# Nanobody variants against an NTF2-related export protein

This site on the NTF2-related export protein of Tieghemiomyces parasiticus mixes greasy and charged chemistry. The target's helices place A17, F18, L21 and F36 among R13, D14, R16, D20, Q24 and R35, with a strand bearing T128 and L129 alongside. A binder has to cover the nonpolar surface while accommodating its polar neighbours. All structures and changes in binding described here were computed, not measured.

Target sequence: MANVPPLAAVAERDARAFVDLYYQTADTDPAALHRFYTDTSLIVANGHGYQGFAQYYTQALQPLATSSHEVQGFDAQPLAAWNAPLPASAPCNVLVQVSGVVQYGSTVESRPFTHSFLLTPNPTTPGTLYISNASFRLV

Starting nanobody, the first lead: QVQLVESGGGLVRTGGSLRLSCAASGSGSNFLWFKWYRQAPGLQREWIATILSNVLKYYASSVEGRFTGSRENEETVYLYLNNLEPEDTAVYYCEVYDANSKKFYWGQGTQVTVSS

Folding the sequences together gives this model.
Amino acid sequence: MANVPPLAAVAERDARAFVDLYYQTADTDPAALHRFYTDTSLIVANGHGYQGFAQYYTQALQPLATSSHEVQGFDAQPLAAWNAPLPASAPCNVLVQVSGVVQYGSTVESRPFTHSFLLTPNPTTPGTLYISNASFRLV
Amino acid sequence: QVQLVESGGGLVRTGGSLRLSCAASGSGSNFLWFKWYRQAPGLQREWIATILSNVLKYYASSVEGRFTGSRENEETVYLYLNNLEPEDTAVYYCEVYDANSKKFYWGQGTQVTVSS
Repeated sequence: MANVPPLAAVAERDARAFVDLYYQTADTDPAALHRFYTDTSLIVANGHGYQGFAQYYTQALQPLATSSHEVQGFDAQPLAAWNAPLPASAPCNVLVQVSGVVQYGSTVESRPFTHSFLLTPNPTTPGTLYISNASFRLV
Repeated sequence: QVQLVESGGGLVRTGGSLRLSCAASGSGSNFLWFKWYRQAPGLQREWIATILSNVLKYYASSVEGRFTGSRENEETVYLYLNNLEPEDTAVYYCEVYDANSKKFYWGQGTQVTVSS
């Protein structure tokens, strides 16, 4: 096994904050999720594709009853070759994968979900990351 | 117990700049993100920035390009206010989320006044 530095630990701390904030936002004010995306983000939810958050929100999120997400686990990894140095301050693509359960409205039924995010350097705001791609699936 | 203190406000001319600080403290804490809000007299509190790290930062459209956040460490964030206008006059508040207590904490705010 290669001696990869603990970059995954650094990415996981940021990913923990991102995941908790994302679902707290989703459960309380889903319109505010736009803050994580750009107009160029590509989103797939339950097999349907959306270009940009505005389309995703109006067509997929807004019709849903209020959600309550419970994250059961997540992993984050920077997308880089194991043998390439990664400067500590330089942003790189980060893959975040989440699993858990979600309830909608007043129903007691929890549904398993998986959710993948690609966090990518924002070309218009250097040094920051945004969701360039996301895939949500109710299982 | 978590304490959170904002500082750095003051009186500045239009076009001027300020740096606001937000310092959180408390044993056994795990501060995941900070948010900045502002409230002008007679208006509702407005979210202006969220800072998770130096690469995960988000801004309201009203301040994007003019305000920049940074995270110095686990307990301290800054908000750099540039090209200030009189409409930026408000009390600026910081909020922190502590993952260990699962609670939000707020400070007393710091006044920013922009004169013409």

Numbering runs sequentially along each chain and follows no antibody scheme.

1. V55L lengthened a binder CDR2 residue that rested against target P91 and L129 and shared a backbone hydrogen bond with L129. In the complex, this was predicted to be an affinity-reducing change. Leucine kept the same contacts, so they did not explain the loss, and valine stayed.

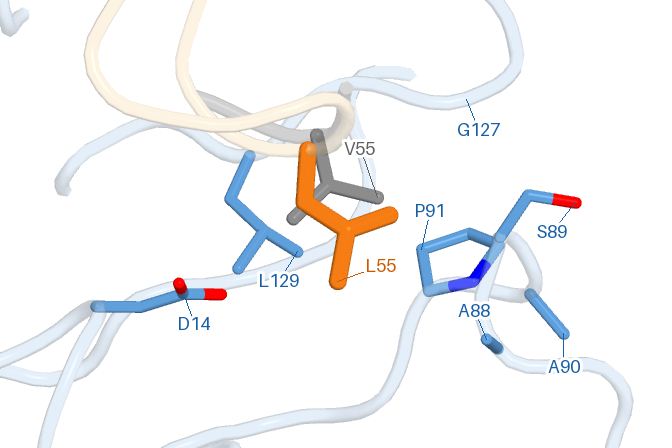
Binder edit V55L near target P91 and L129, with the old side chain gray, the new one orange and target residues blue. Only one of the repeated predictions is pictured each time, with dashes for its possible hydrogen bonds; the text goes by what most predictions agree on, which may be fewer bonds.

2. N54Q/Y58T/F104W changed binder N54 in CDR2, which grazed target G127; Y58 in CDR2, which lay against target R35 and F36; and F104 in CDR3, which met target Q24. Given these edits, the model expected greatly diminished binding. No reliable pose emerged. Threonine may have been too short to replace the ring at 58, but the three effects could not be separated.

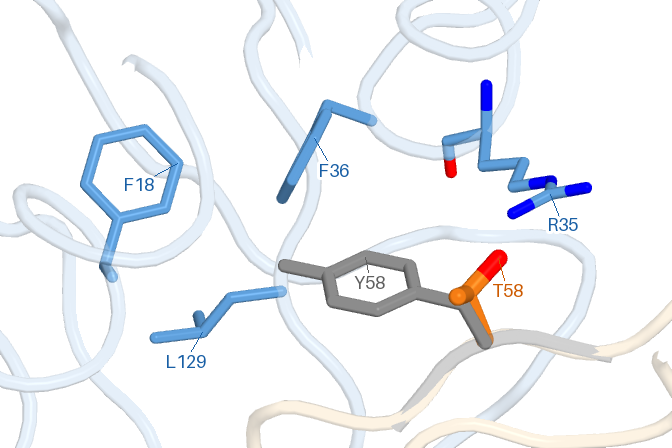
Y58T, laid onto the earlier design's pose, near target F18, R35, F36 and L129.

3. A99G removed the methyl group from a binder CDR3 residue with no stable target contact. With this edit present, the predicted hold on the target tightened, and the variant became the current lead. G99 just reached target R16. Glycine allows backbone angles that other residues disfavor, which may have let the loop settle closer.

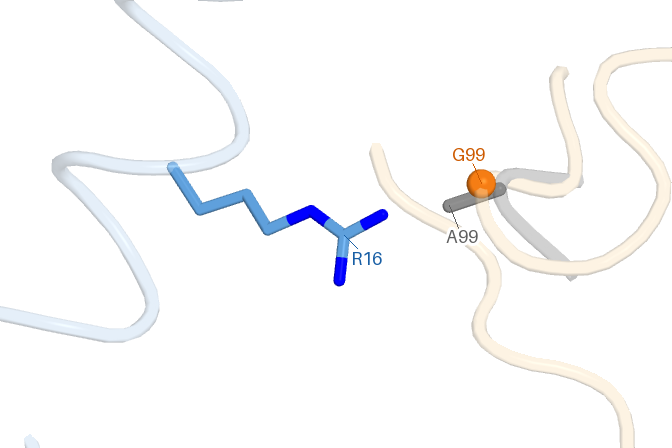
A99G beside target R16.

4. K57H/Y97I replaced binder K57 in CDR2, which lay against target T128, and Y97 in CDR3, which brushed target Q24. Predicted affinity went down sharply. The variant could not be placed with confidence. Both replacements had less reach than the originals, although either could have been responsible.

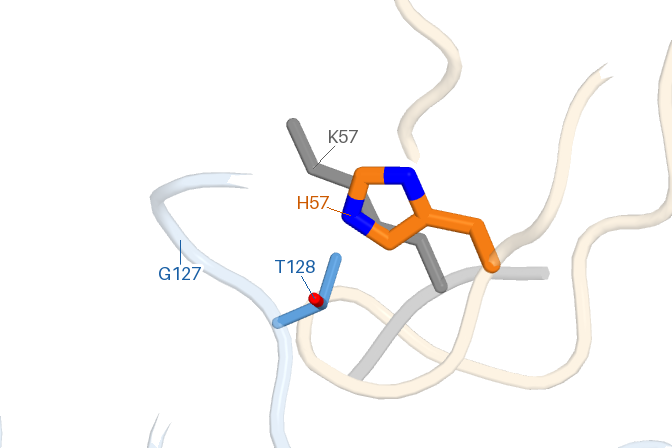
K57H beside target G127 and T128.

5. W33F/K102R/F104V changed binder W33 in CDR1, which covered target D20, L21 and Q24, along with two CDR3 residues: K102, without a lasting contact, and F104, against target Q24. Together they strengthened predicted binding and were carried into the current lead. F33 sat on target A17 and L21, V104 made no consistent contact, and R102 came near the like charge of target R16. Binder Y97 now packed against target D20 and Q24. The smaller residues at 33 and 104 may have made room for that tyrosine, but no edit was tested alone.

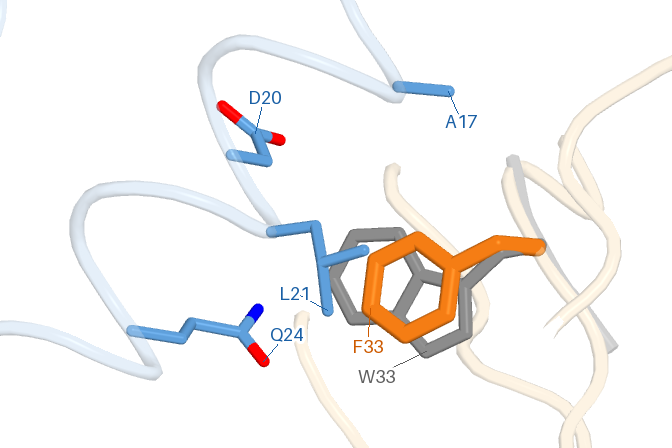
W33F near target A17, D20, L21 and Q24.

6. L32N/F33K altered two binder CDR1 residues: L32, against target R16, A17 and D20, and F33, against target A17 and L21. With both included, the binder was predicted to underperform the current lead by a wide margin. It had no dependable pose. An amide and a charged amine are costly to strip of water, and probably made poor covers for A17 and L21.

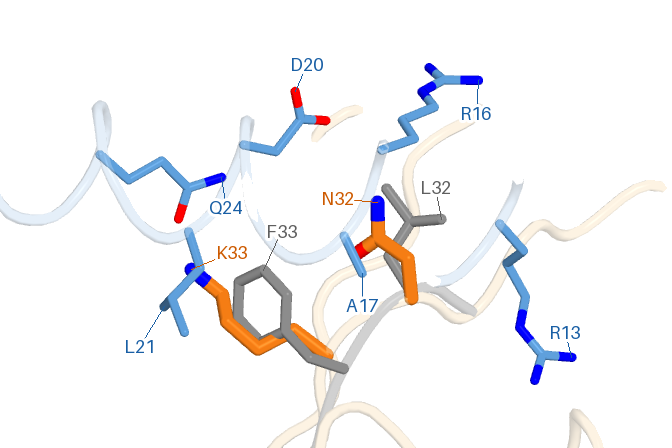
L32N/F33K, laid onto the earlier design's pose, near target R16, A17, D20 and L21.

7. L56I/Y97T/G99Y changed binder L56 in CDR2, which touched target D14 and L129, and two CDR3 residues. In the current lead, Y97 packed against target D20 and Q24 and hydrogen-bonded to Q24, while the G99 backbone hydrogen-bonded to target R16. The combination was modelled as strongly affinity-reducing. No convincing complex formed. Three contact points had changed at once, so the cause remained open.

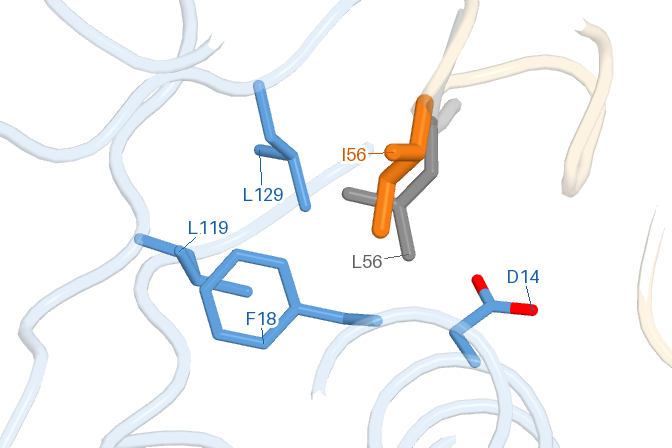
L56I near target D14, F18, L119 and L129.

8. L56V shortened the binder leucine lying against target D14 and L129. The model expected much weaker binding. V56 kept L129 but lost D14. Farther away, binder Y97 lost its packing and hydrogen bond with target Q24, and binder R102 no longer sat near target R16. Valine is shorter and branches closer to the backbone, so a poorer local fit may have shifted the whole nanobody.

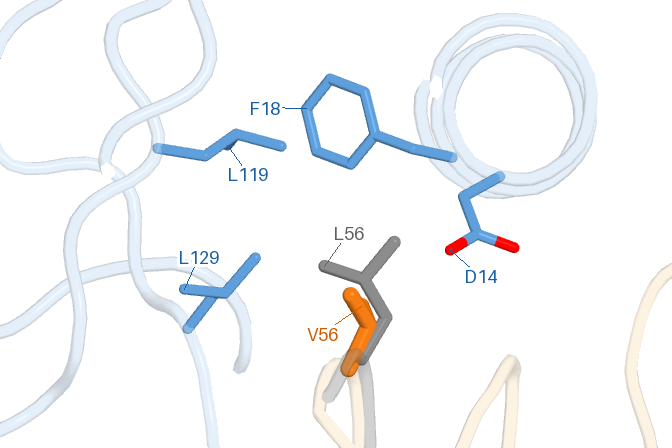
L56V near target D14, F18, L119 and L129.

9. L52Y/V55I/L56P reworked binder CDR2. L52 had rested on target A17, F18 and L21; V55 on target P91 and L129, with its backbone bond to L129; and L56 on target D14 and L129. The predicted hold loosened greatly. The pose was uncertain. Tyrosine could have crowded the nonpolar patch, and proline could have distorted the backbone next to that hydrogen bond.

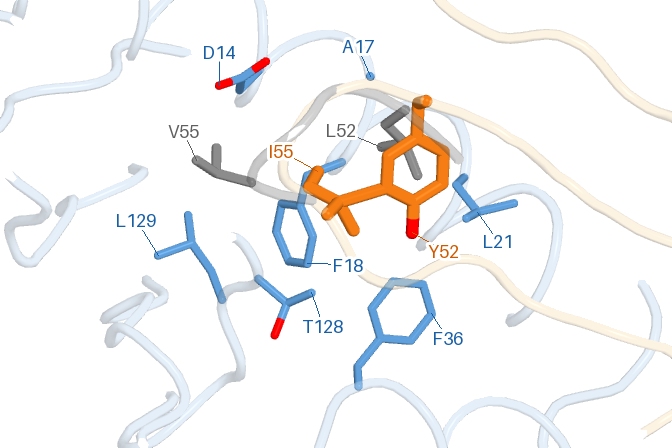
L52Y/V55I near target A17, F18, L21 and L129.

10. L52F put an aromatic ring in place of the binder leucine on target A17, F18 and L21. Predicted affinity fell steeply. No trustworthy pose was found. Because this lone edit kept the position nonpolar, the likely problem was size or shape: a rigid ring may not fit where a branched aliphatic chain does.

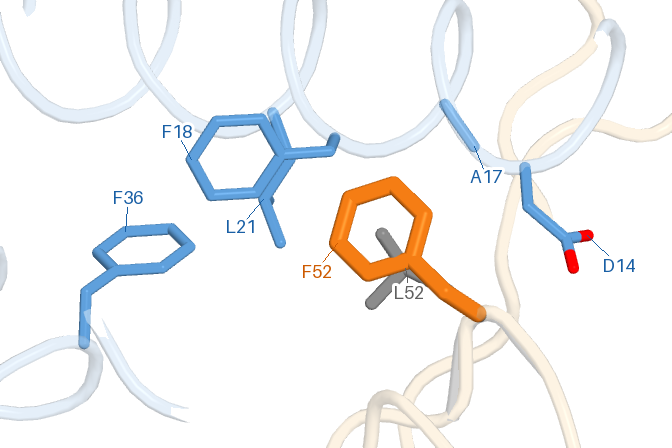
L52F, laid onto the earlier design's pose, near target A17, F18 and L21.

11. L56Y/G99E replaced binder L56, against target D14 and L129, and G99, whose backbone bonded to target R16. The pair greatly weakened predicted binding. The binder's placement was unresolved. Glutamate might in principle have paired with R16, but it also removed glycine's flexibility, and tyrosine added bulk at 56. Either could have outweighed any charge attraction.

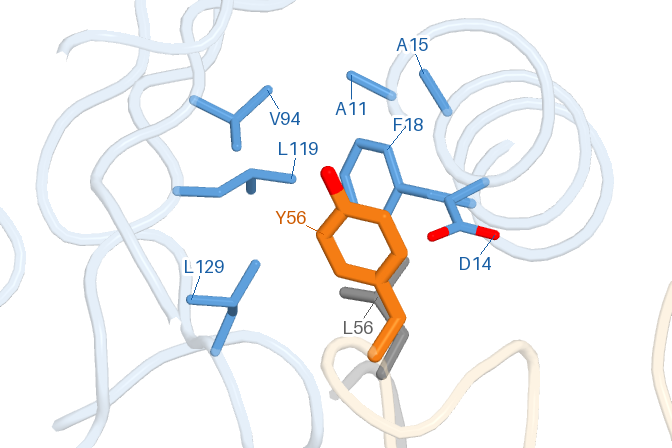
L56Y near target D14, F18, L119 and L129.

12. F33T/N54R/G99T changed binder F33, on target A17 and L21; N54, lightly touching target G127; and G99, bonded to target R16. This variant was expected to trail the current lead by far. It gave no credible pose. Less nonpolar cover at 33 and a stiffer backbone at 99 were plausible causes, though an effect of the new arginine could not be excluded.

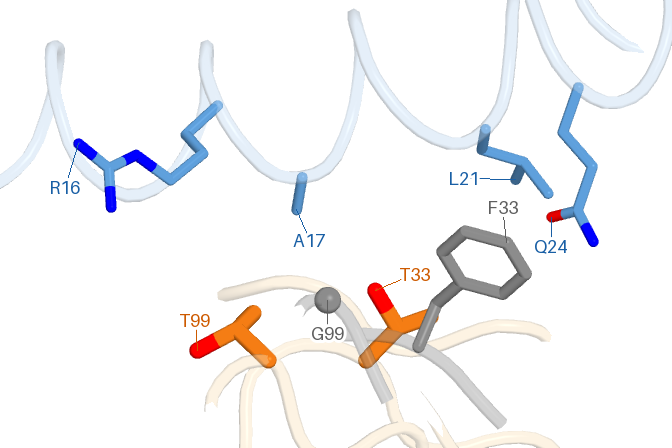
F33T/G99T near target R16, A17, L21 and Q24.

13. F31E/F33H/Y97S replaced three binder aromatics: F31 in CDR1, which grazed target R13; F33, on target A17 and L21; and Y97, on target D20 and Q24 with a hydrogen bond to the latter. The set was predicted to reduce affinity severely. No well-defined complex resulted. Any attraction between E31 and R13 apparently failed to make up for the smaller, more polar side chains facing the helix.

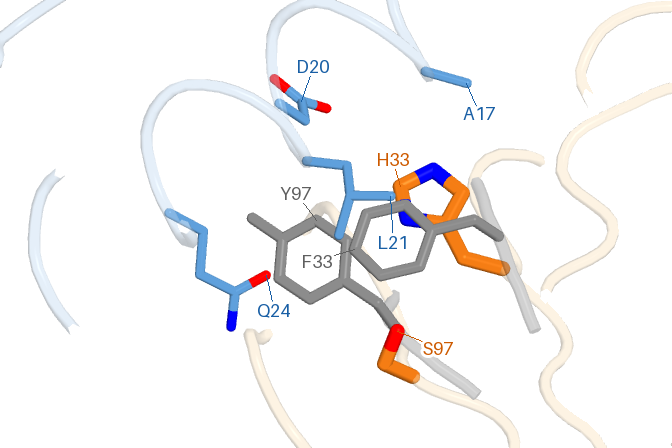
F33H/Y97S near target A17, D20, L21 and Q24.

14. L52I/V104H changed binder L52, on target A17, F18 and L21, and V104, which had no persistent contact. Given these edits, the model expected improved binding, and both entered the current lead. I52 kept all three contacts and added target D14, while H104 hydrogen-bonded to target Q24. Binder L32 lost its contact with target D20. Isoleucine rearranges leucine's atoms without adding bulk, and histidine offers a polar partner to an amide, so either or both may have helped.

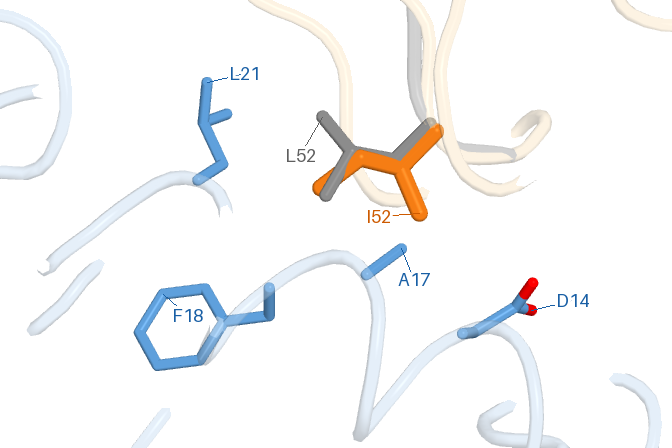
L52I near target D14, A17, F18 and L21.

15. Y58F/G99T removed the hydroxyl from binder Y58, which lay against target R35 and F36, and replaced G99, bonded to target R16. The predicted grip became much looser. F58 kept only F36, and T99 merely brushed target D20, without the R16 bond. Binder V55 lost its packing on target L129, and Y97 its packing on target D20. Binder L32 regained target D20 and S53 gained a hydrogen bond to target D14, but binder K35 approached the like charge of target R35. These scattered changes suggested a shifted pose, which either edit could have caused.

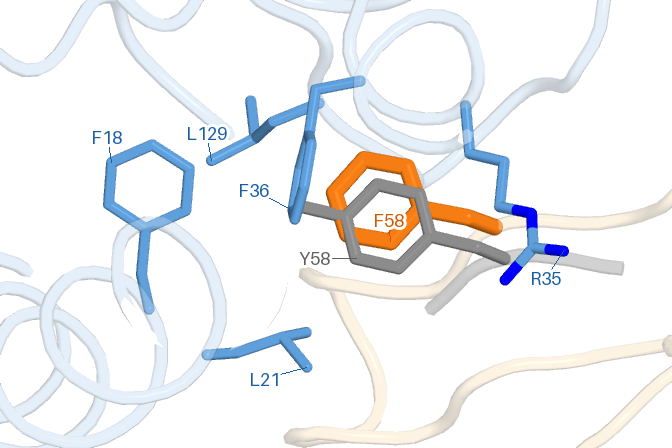
Y58F near target F18, L21, R35 and F36.

16. Y97N replaced the binder tyrosine lying across target D20 and Q24. Predicted affinity went down, and tyrosine stayed. N97 only skimmed Q24. Asparagine can form hydrogen bonds, but it probably lacked the reach and flat surface needed to span both residues.

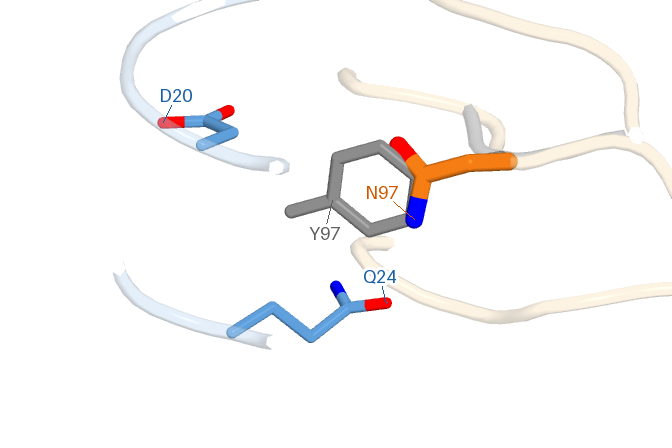
Y97N near target D20 and Q24.

The best design overall was variant 14, which differed from the start by W33F/L52I/A99G/K102R/F104H. Its interface was modelled with confidence, and its predicted binding was far better than that of the starting nanobody.

Final sequence: QVQLVESGGGLVRTGGSLRLSCAASGSGSNFLFFKWYRQAPGLQREWIATIISNVLKYYASSVEGRFTGSRENEETVYLYLNNLEPEDTAVYYCEVYDGNSRKHYWGQGTQVTVSS

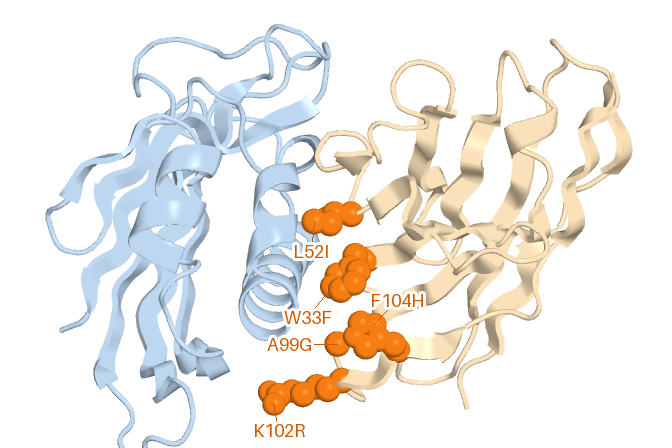
The whole final complex, with the target pale blue, the binder pale orange and side chains that differ from the start as orange spheres.

The predictions favored nonpolar cover of target A17, F18 and L21, supplied by binder L32, F33 and a branched aliphatic residue at 52, with isoleucine in the best design. In CDR2 they favored V55, with its backbone bond to target L129, and L56 beside it. Binder K57 on target T128, and Y58 and framework W47 on target R35, completed that side. At the polar edge they favored binder Y97 across target D20 and Q24, and G99 with its backbone bonded to target R16. Binder H104 offered Q24 a hydrogen bond, though its own contribution was never isolated. Binder R71 and R102 remained near the like charges of target R13 and R16, with no evidence that this helped.

The clearest things to avoid, each predicted to weaken binding as a single edit, were phenylalanine at binder 52, leucine at 55, valine at 56 and asparagine at 97. Polar residues at 32 or 33, replacements for Y58 and substitutions of G99 also fared poorly in the predictions, but only alongside other edits.